# Mutating a helical minibinder against the ribonuclease P protein

A tryptophan on a helix of the target offers its broad indole ring to the binder, with a strand tyrosine and several charged side chains nearby. The target is the protein component of ribonuclease P from Candidatus Uhrbacteria, and the binder is a 72-residue minibinder that meets it with two helices.

Target sequence: MLTRPHRLTATKDIEKVWKRGHYFSTPVFGLKILRTGAPVSRFAVVAGLQVHKRAVKRNLAKRRIREALRKHIMSIAPGFDSVITARAPIVGKSYAEIEETLVWALHKVGLLI

Starting binder sequence: SDDDEASEELLASFLEPVDAFYWRMQQAQLQAEMAAAGGGKAKPLKPPSKEEIEEFERFMDEQFAIIRAMEA

Computed backbone of the complex, before any changes:
């Protein structure tokens, strides 16, 4: 689980990310990113029914993304709010593949220090 | 907590179609760029029309209004 300062939870803030942020896609999730200038970067991770019908599978996908974020959190630049939306292909991936995709995406969008 | 999980699932039900729409727009653009560059087989995805974009923007506004109302 991400620590509390890195959690993006307020609906108003999530709406700003969708309306004003920039979109980046991977085969296993979408990433919507908004530069906020705040001292900490925050993340919301979602997985809906399009990912899988069973909640255990959706929760696993969310946990794996959050664990990869936690592992790399000290390497992530501050000042961003991001929404990560899992997609169905994530269900067939290993944790290492998900982690690699996340790190690659963060690098491509300029969030890695 | 159970409240955090329920809120996340509600947000996912609203945000998953939003992500799908942006994904479709990006994939259609990438396929158009590949077709222009090489004339490949970039035919299966069609870009959304202006009407679809406007409808999607109204949908997004409505969904966030619903979520805000539930939080108040």
């Amino acid at each position: 689980m991400l620590t509390r300062p890195h959690r993006l939870t307020a609906t108003k803030d999530i709406e700003k990310v969708w309306k004003r942020g920039h979109y980046f896609s991977t085969p296993v999730f979408g990433l919507k990113i908004l530069r906020t200038g705040a001292p900490v970067s925050r993340f919301a991770v979602v997985a809906g029914l399009q990912v899988h019908k069973r909640a255990v599978k959706r929760n696993l996908a969310k946990r794996r993304i959050r664990e990869a974020l936690r592992k790399h959190i000290m390497s992530i630049a501050p000042g961003f709010d991001s929404v990560i939306t899992a997609r169905a292909p994530i269900v067939g991936k290993s944790y290492a593949e998900i982690e690699e995709t996340l790190v690659w995406a963060l690098h491509k969008v300029g969030l890695l220090i | 907590s159970d409240d955090d999980e329920a809120s996340e699932e509600l947000l996912a039900s609203f945000l998953e179609p939003v992500d799908a729409f942006y994904w479709r727009m990006q994939q259609a653009q990438l396929q158009a760029e590949m077709a222009a560059a090489g004339g490949g087989k970039a035919k299966p995805l069609k870009p959304p029309s202006k009407e679809e974009i406007e409808e999607f923007e109204r949908f997004m506004d409505e969904q966030f209004a619903i979520i805000r109302a539930m939080e108040a």

All structures and binding outcomes described here come from computation, and none has been measured. Each variant is built on and compared with the reference, the best design up to that point. Mutations are always in the binder.

## Val18 to Ile

Changing Val18 to Ile, in the first helix, is predicted to bind far better, and this variant becomes the reference. Both side chains rest against target Trp18, and the extra carbon of isoleucine plausibly covers the ring more fully. Other contacts shift too: binder Met60 reaches target Lys19, and Gln27 replaces Gln26 in hydrogen bonding to target Ser25.

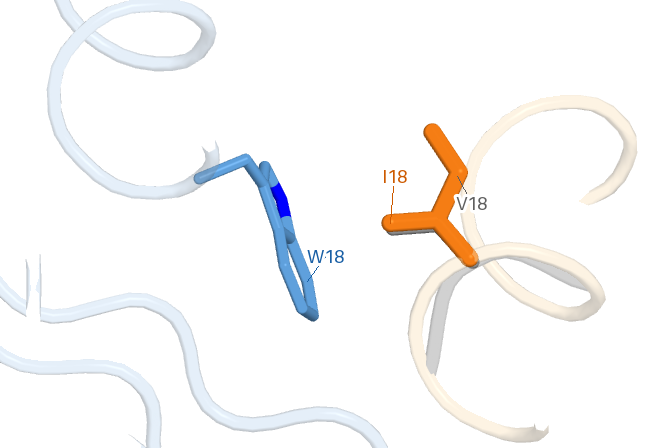
Val18 to Ile beside target Trp18, with the old side chain gray, the new one orange and target residues blue. Only one of the repeated predictions is pictured each time, with dashes for its possible hydrogen bonds; the text follows the consensus of the predictions, so the two can differ.

## Glu71 to Val

Glu71 to Val, in the second helix, is predicted to be neutral and is not kept. Glutamate hydrogen bonds to target Thr11, whereas valine only grazes it, suggesting that this bond contributes little.

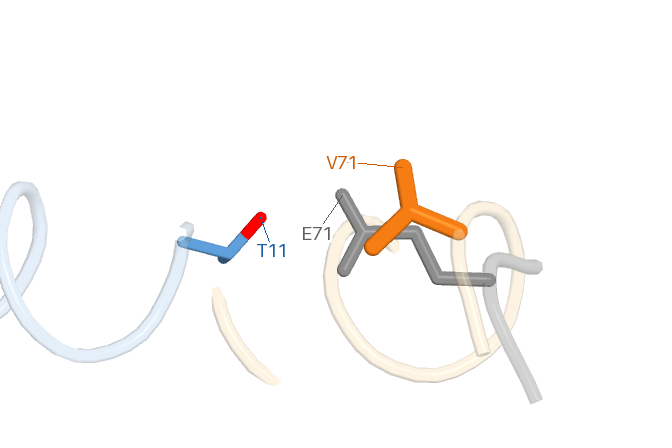
Glu71 to Val near target Thr11.

## Asp19 to Gln, Met60 to Asn, Ile67 to Pro and Glu71 to Gln

With Asp19 to Gln, Met60 to Asn, Ile67 to Pro and Glu71 to Gln together, predicted binding is far weaker, and the reference stands. The variant cannot be placed reliably on the target. In the reference, Asp19 hydrogen bonds to target Tyr23, Met60 lies against target Trp18 and Lys19, and Ile67 and Glu71 meet target Thr11. Proline may disrupt the second helix, but no single mutation can be blamed.

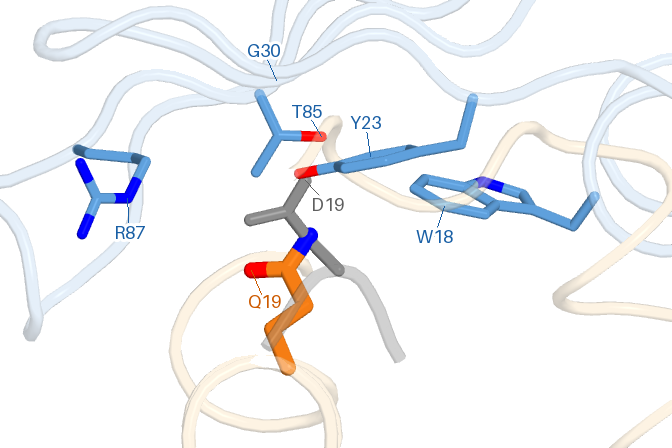
Asp19 to Gln, laid onto the earlier pose, with target Trp18, Tyr23, Thr85 and Arg87.

## Glu5 to Ile

Replacing Glu5 with Ile leaves predicted binding about the same, so glutamate stays. In the reference this early first-helix residue only brushes target Asn59, and isoleucine finds no lasting partner. The position appears peripheral.

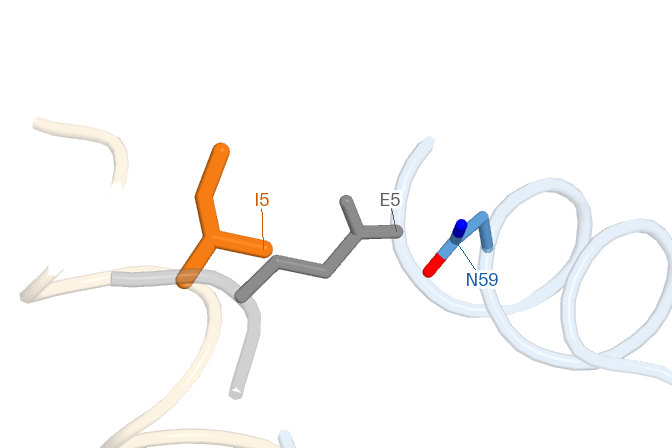
Glu5 to Ile near target Asn59.

## Gln26 to Glu

Gln26 to Glu, in the first helix, is predicted to be neutral and is set aside. Glutamine touches target Tyr23; glutamate also reaches target Phe24 and Ser25, hydrogen bonding to the serine's side chain and backbone. Binder Gln27 loses its own bond to that serine, so the polar contacts may simply be exchanged.

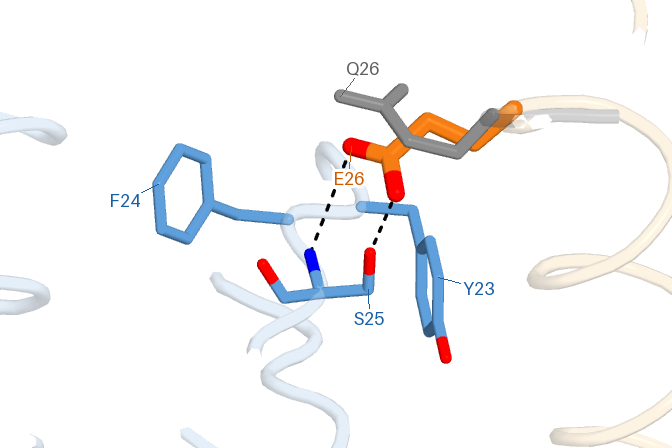
Gln26 to Glu beside target Tyr23, Phe24 and Ser25.

## Leu15 to Val

Shortening Leu15 to Val has little effect on predicted binding, and leucine remains. Valine preserves this first-helix contact with target Trp18 and also touches target Val46, so a smaller hydrophobic side chain seems sufficient.

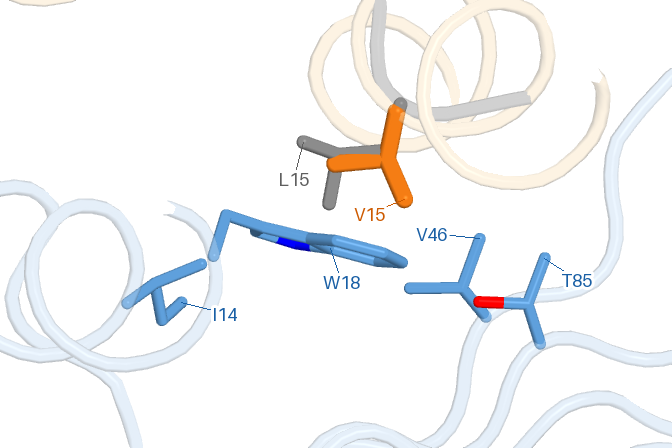
Leu15 to Val among target Ile14, Trp18, Val46 and Thr85.

## Leu15 to Gly

The Leu15 to Gly variant is predicted to bind worse and is dropped. Glycine hardly reaches target Trp18, and binder Asp19 also loses contact with the ring, although binder Leu11 now meets it. The likely costs are lost nonpolar burial and glycine's poor helix propensity.

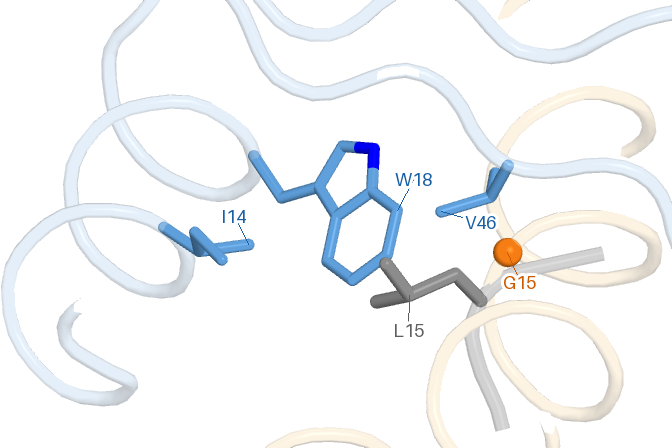
Leu15 to Gly with target Ile14, Trp18 and Val46.

## Glu71 to Met

For Glu71 to Met, predicted binding is essentially unchanged, and the reference is retained. Like valine, methionine gives up the hydrogen bond to target Thr11 and makes only slight contact. Its greater length brings no apparent advantage.

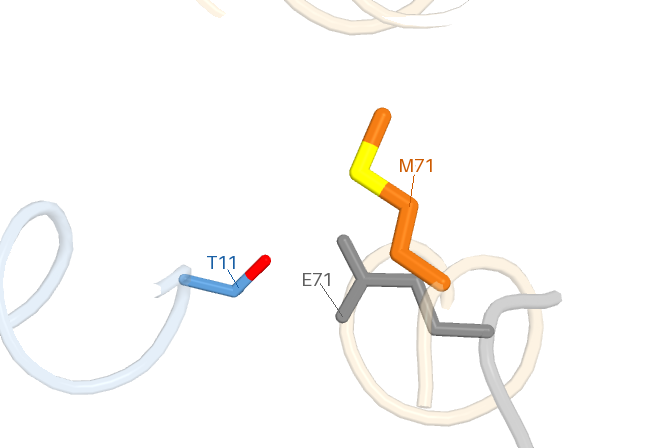
Glu71 to Met near target Thr11.

## Gln26 to Phe

Gln26 to Phe is predicted to be beneficial and is carried forward. The ring extends the contact from target Tyr23 to Phe24 and Ser25, while binder Asp19 gains a salt bridge to target Arg87. Glutamate reached the same strand residues without benefit, which suggests that a flat, nonpolar surface suits this patch better than added hydrogen bonds.

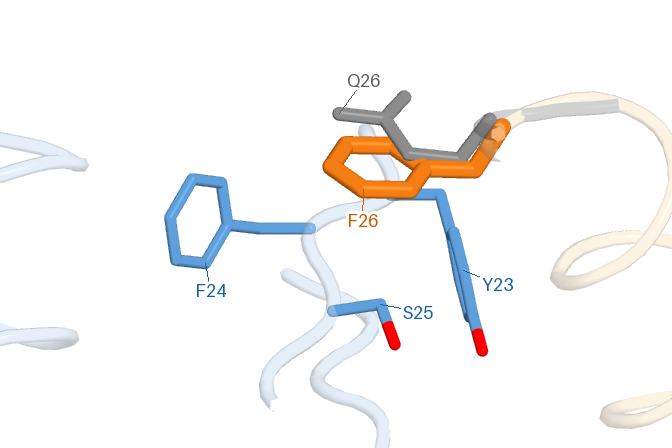
Gln26 to Phe against target Tyr23, Phe24 and Ser25.

## Trp23 to Ala

Truncating Trp23 to Ala is predicted to be neutral and is not adopted. This first-helix tryptophan touches target Tyr23 and Arg87, and alanine keeps only the tyrosine contact. Despite its size, the indole seems to add little.

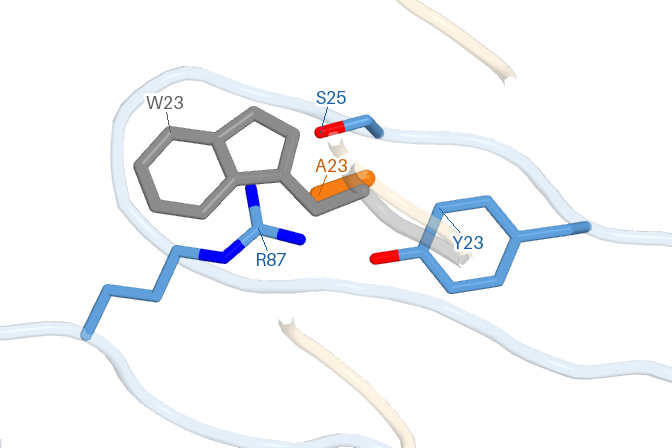
Trp23 to Ala with target Tyr23, Ser25 and Arg87.

## Leu15 to Tyr, Tyr22 to Trp, Phe26 to Met and Phe64 to Arg

Combining Leu15 to Tyr, Tyr22 to Trp, Phe26 to Met and Phe64 to Arg is predicted to bind far worse, and the variant is discarded. No dependable bound arrangement emerges. In the reference, Leu15, Tyr22 and Phe64 all contact target Trp18, while Phe26 covers the strand. Crowding and a charge introduced into this nonpolar cluster are plausible causes, but they cannot be separated.

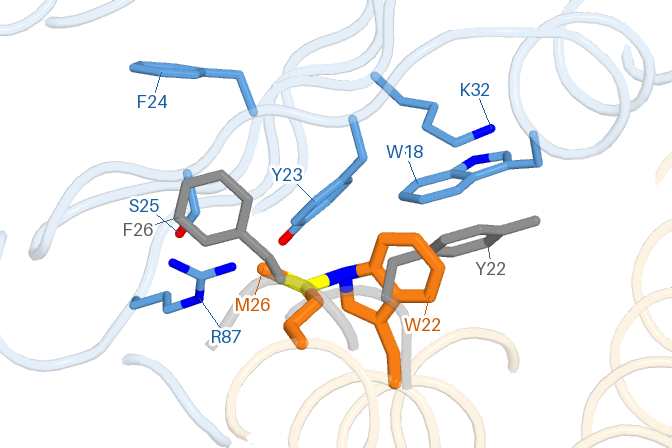
Tyr22 to Trp and Phe26 to Met, laid onto the earlier pose, with target Trp18, Tyr23, Phe24 and Ser25.

## Phe14 to Leu, Pro17 to Arg, Trp23 to His and Arg68 to Lys

With Phe14 to Leu, Pro17 to Arg, Trp23 to His and Arg68 to Lys, predicted binding is stronger, and all four enter the reference. Binder positions 14 and 17 have no persistent target contact before or after, though removing proline may steady the first helix. His23 keeps the contact with target Arg87 and hydrogen bonds to target Ser25. Lys68 preserves the salt bridge to target Glu15 and adds contact with target Thr11 and Lys12.

The gain comes even though binder Glu8 and Glu9 lose their salt bridges to target Arg58, Lys62 and Arg66. It cannot be assigned to any one mutation.

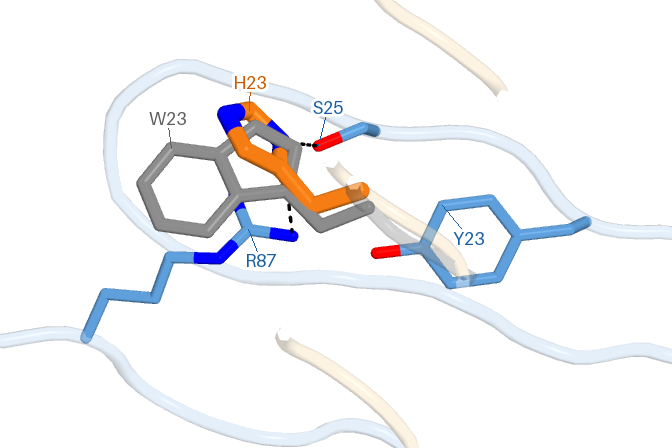
Trp23 to His with target Tyr23, Ser25 and Arg87.

## Phe26 to Tyr

Phe26 to Tyr makes no appreciable difference to predicted binding, so phenylalanine stays. Both rings lie against target Tyr23, Phe24 and Ser25, and the hydroxyl forms no new bond, consistent with the ring being the useful feature.

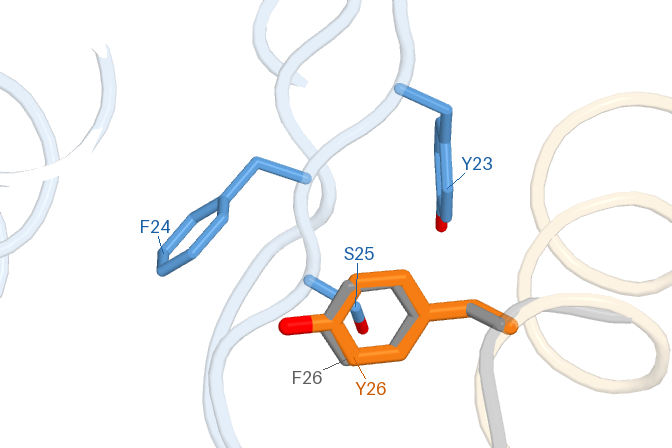
Phe26 to Tyr against target Tyr23, Phe24 and Ser25.

## His23 to Leu

His23 to Leu is predicted to be neutral, and histidine is retained. Leucine still meets target Arg87 but cannot hydrogen bond to target Ser25. That bond therefore appears dispensable, in keeping with the earlier tolerance of alanine.

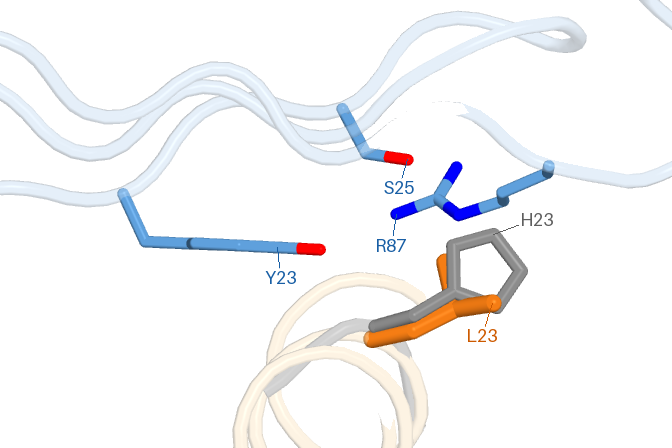
His23 to Leu with target Tyr23, Ser25 and Arg87.

## Phe64 to Leu

Phe64 to Leu, in the second helix, is predicted to be deleterious and is rejected. Phenylalanine spans target Thr11 and Glu15, whereas leucine reaches only the glutamate. The larger ring probably covers this target helix better. The contacts explain this only partly, since the Glu71 variants lost the same Phe64 contact with Thr11 without penalty.

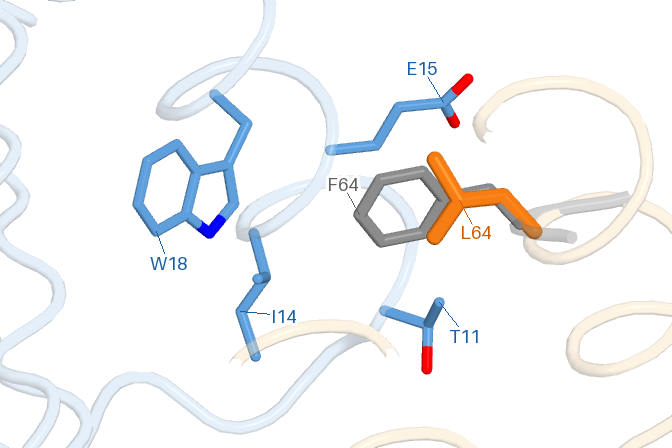
Phe64 to Leu beside target Thr11, Ile14, Glu15 and Trp18.

## Leu15 to Phe

Enlarging Leu15 to Phe leaves predicted binding much as it was, and leucine is kept. Both residues contact target Ile14, Trp18 and Val46. This hydrophobic patch seems to accept a range of sizes without rewarding extra bulk.

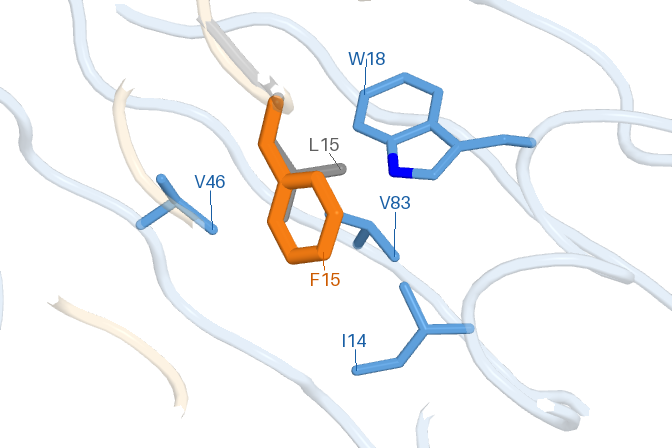
Leu15 to Phe among target Ile14, Trp18, Val46 and Val83.

## Leu11 to Ala, Tyr22 to Asp, Asp61 to Gln and Glu71 to Ile

Together, Leu11 to Ala, Tyr22 to Asp, Asp61 to Gln and Glu71 to Ile are predicted to bind far worse and are not retained. The binder's placement becomes uncertain. In the reference, Tyr22 contacts target Trp18, Tyr23 and Lys32 and hydrogen bonds to the Trp18 backbone, while Asp61 forms a salt bridge with target Lys19. Leu11 makes only marginal contact, and Glu71 has tolerated replacement. Losing the tyrosine ring is thus a plausible cause, though it is not tested alone.

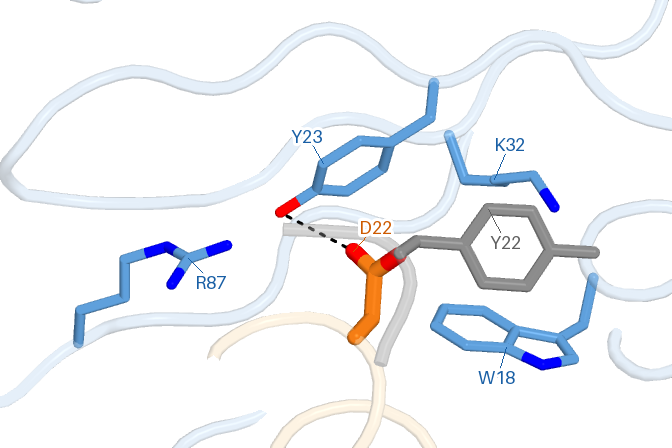
Tyr22 to Asp, laid onto the earlier pose, with target Trp18, Tyr23, Lys32 and Arg87.

## What the target asks of a binder

The best design carries Leu14, Arg17, Ile18, His23, Phe26 and Lys68. It is predicted to bind far better than the starting design, and its interface is modelled with confidence.

Final binder sequence: SDDDEASEELLASLLERIDAFYHRMFQAQLQAEMAAAGGGKAKPLKPPSKEEIEEFERFMDEQFAIIKAMEA

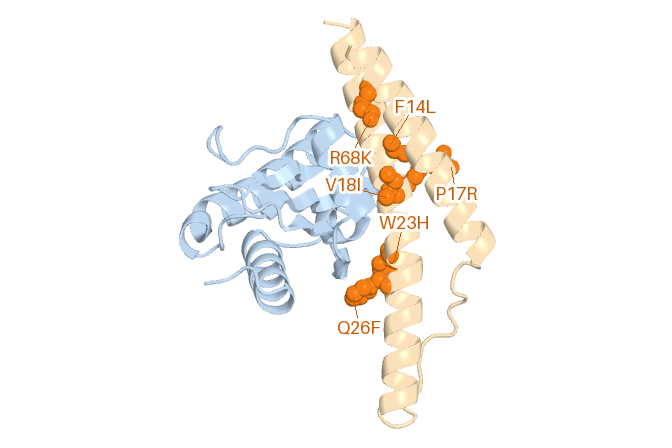
The final complex, with the target pale blue, the binder pale orange and side chains that differ from the start as orange spheres.

The predictions favor nonpolar cover around target Trp18, with isoleucine at binder position 18 and a hydrophobic side chain at 15, where valine, leucine and phenylalanine all serve. They also favor phenylalanine or tyrosine at binder position 26, against the target strand from Tyr23 to Ser25, and phenylalanine at 64, against the target helix.

Binder Tyr22 bridges that helix and strand. Polar support comes from binder Glu16 with the backbone of target residues 48 to 50, Asp19 with target Tyr23 and Arg87, Asp61 with target Lys19, and Lys68 with target Glu15. None of these is mutated alone, so their individual importance is inferred from contacts.

Binder positions 5, 23 and 71 tolerate the single substitutions tried. The predictions argue against glycine at 15, leucine at 64, and replacing several interface residues at once when Asp19 or Tyr22 is among them.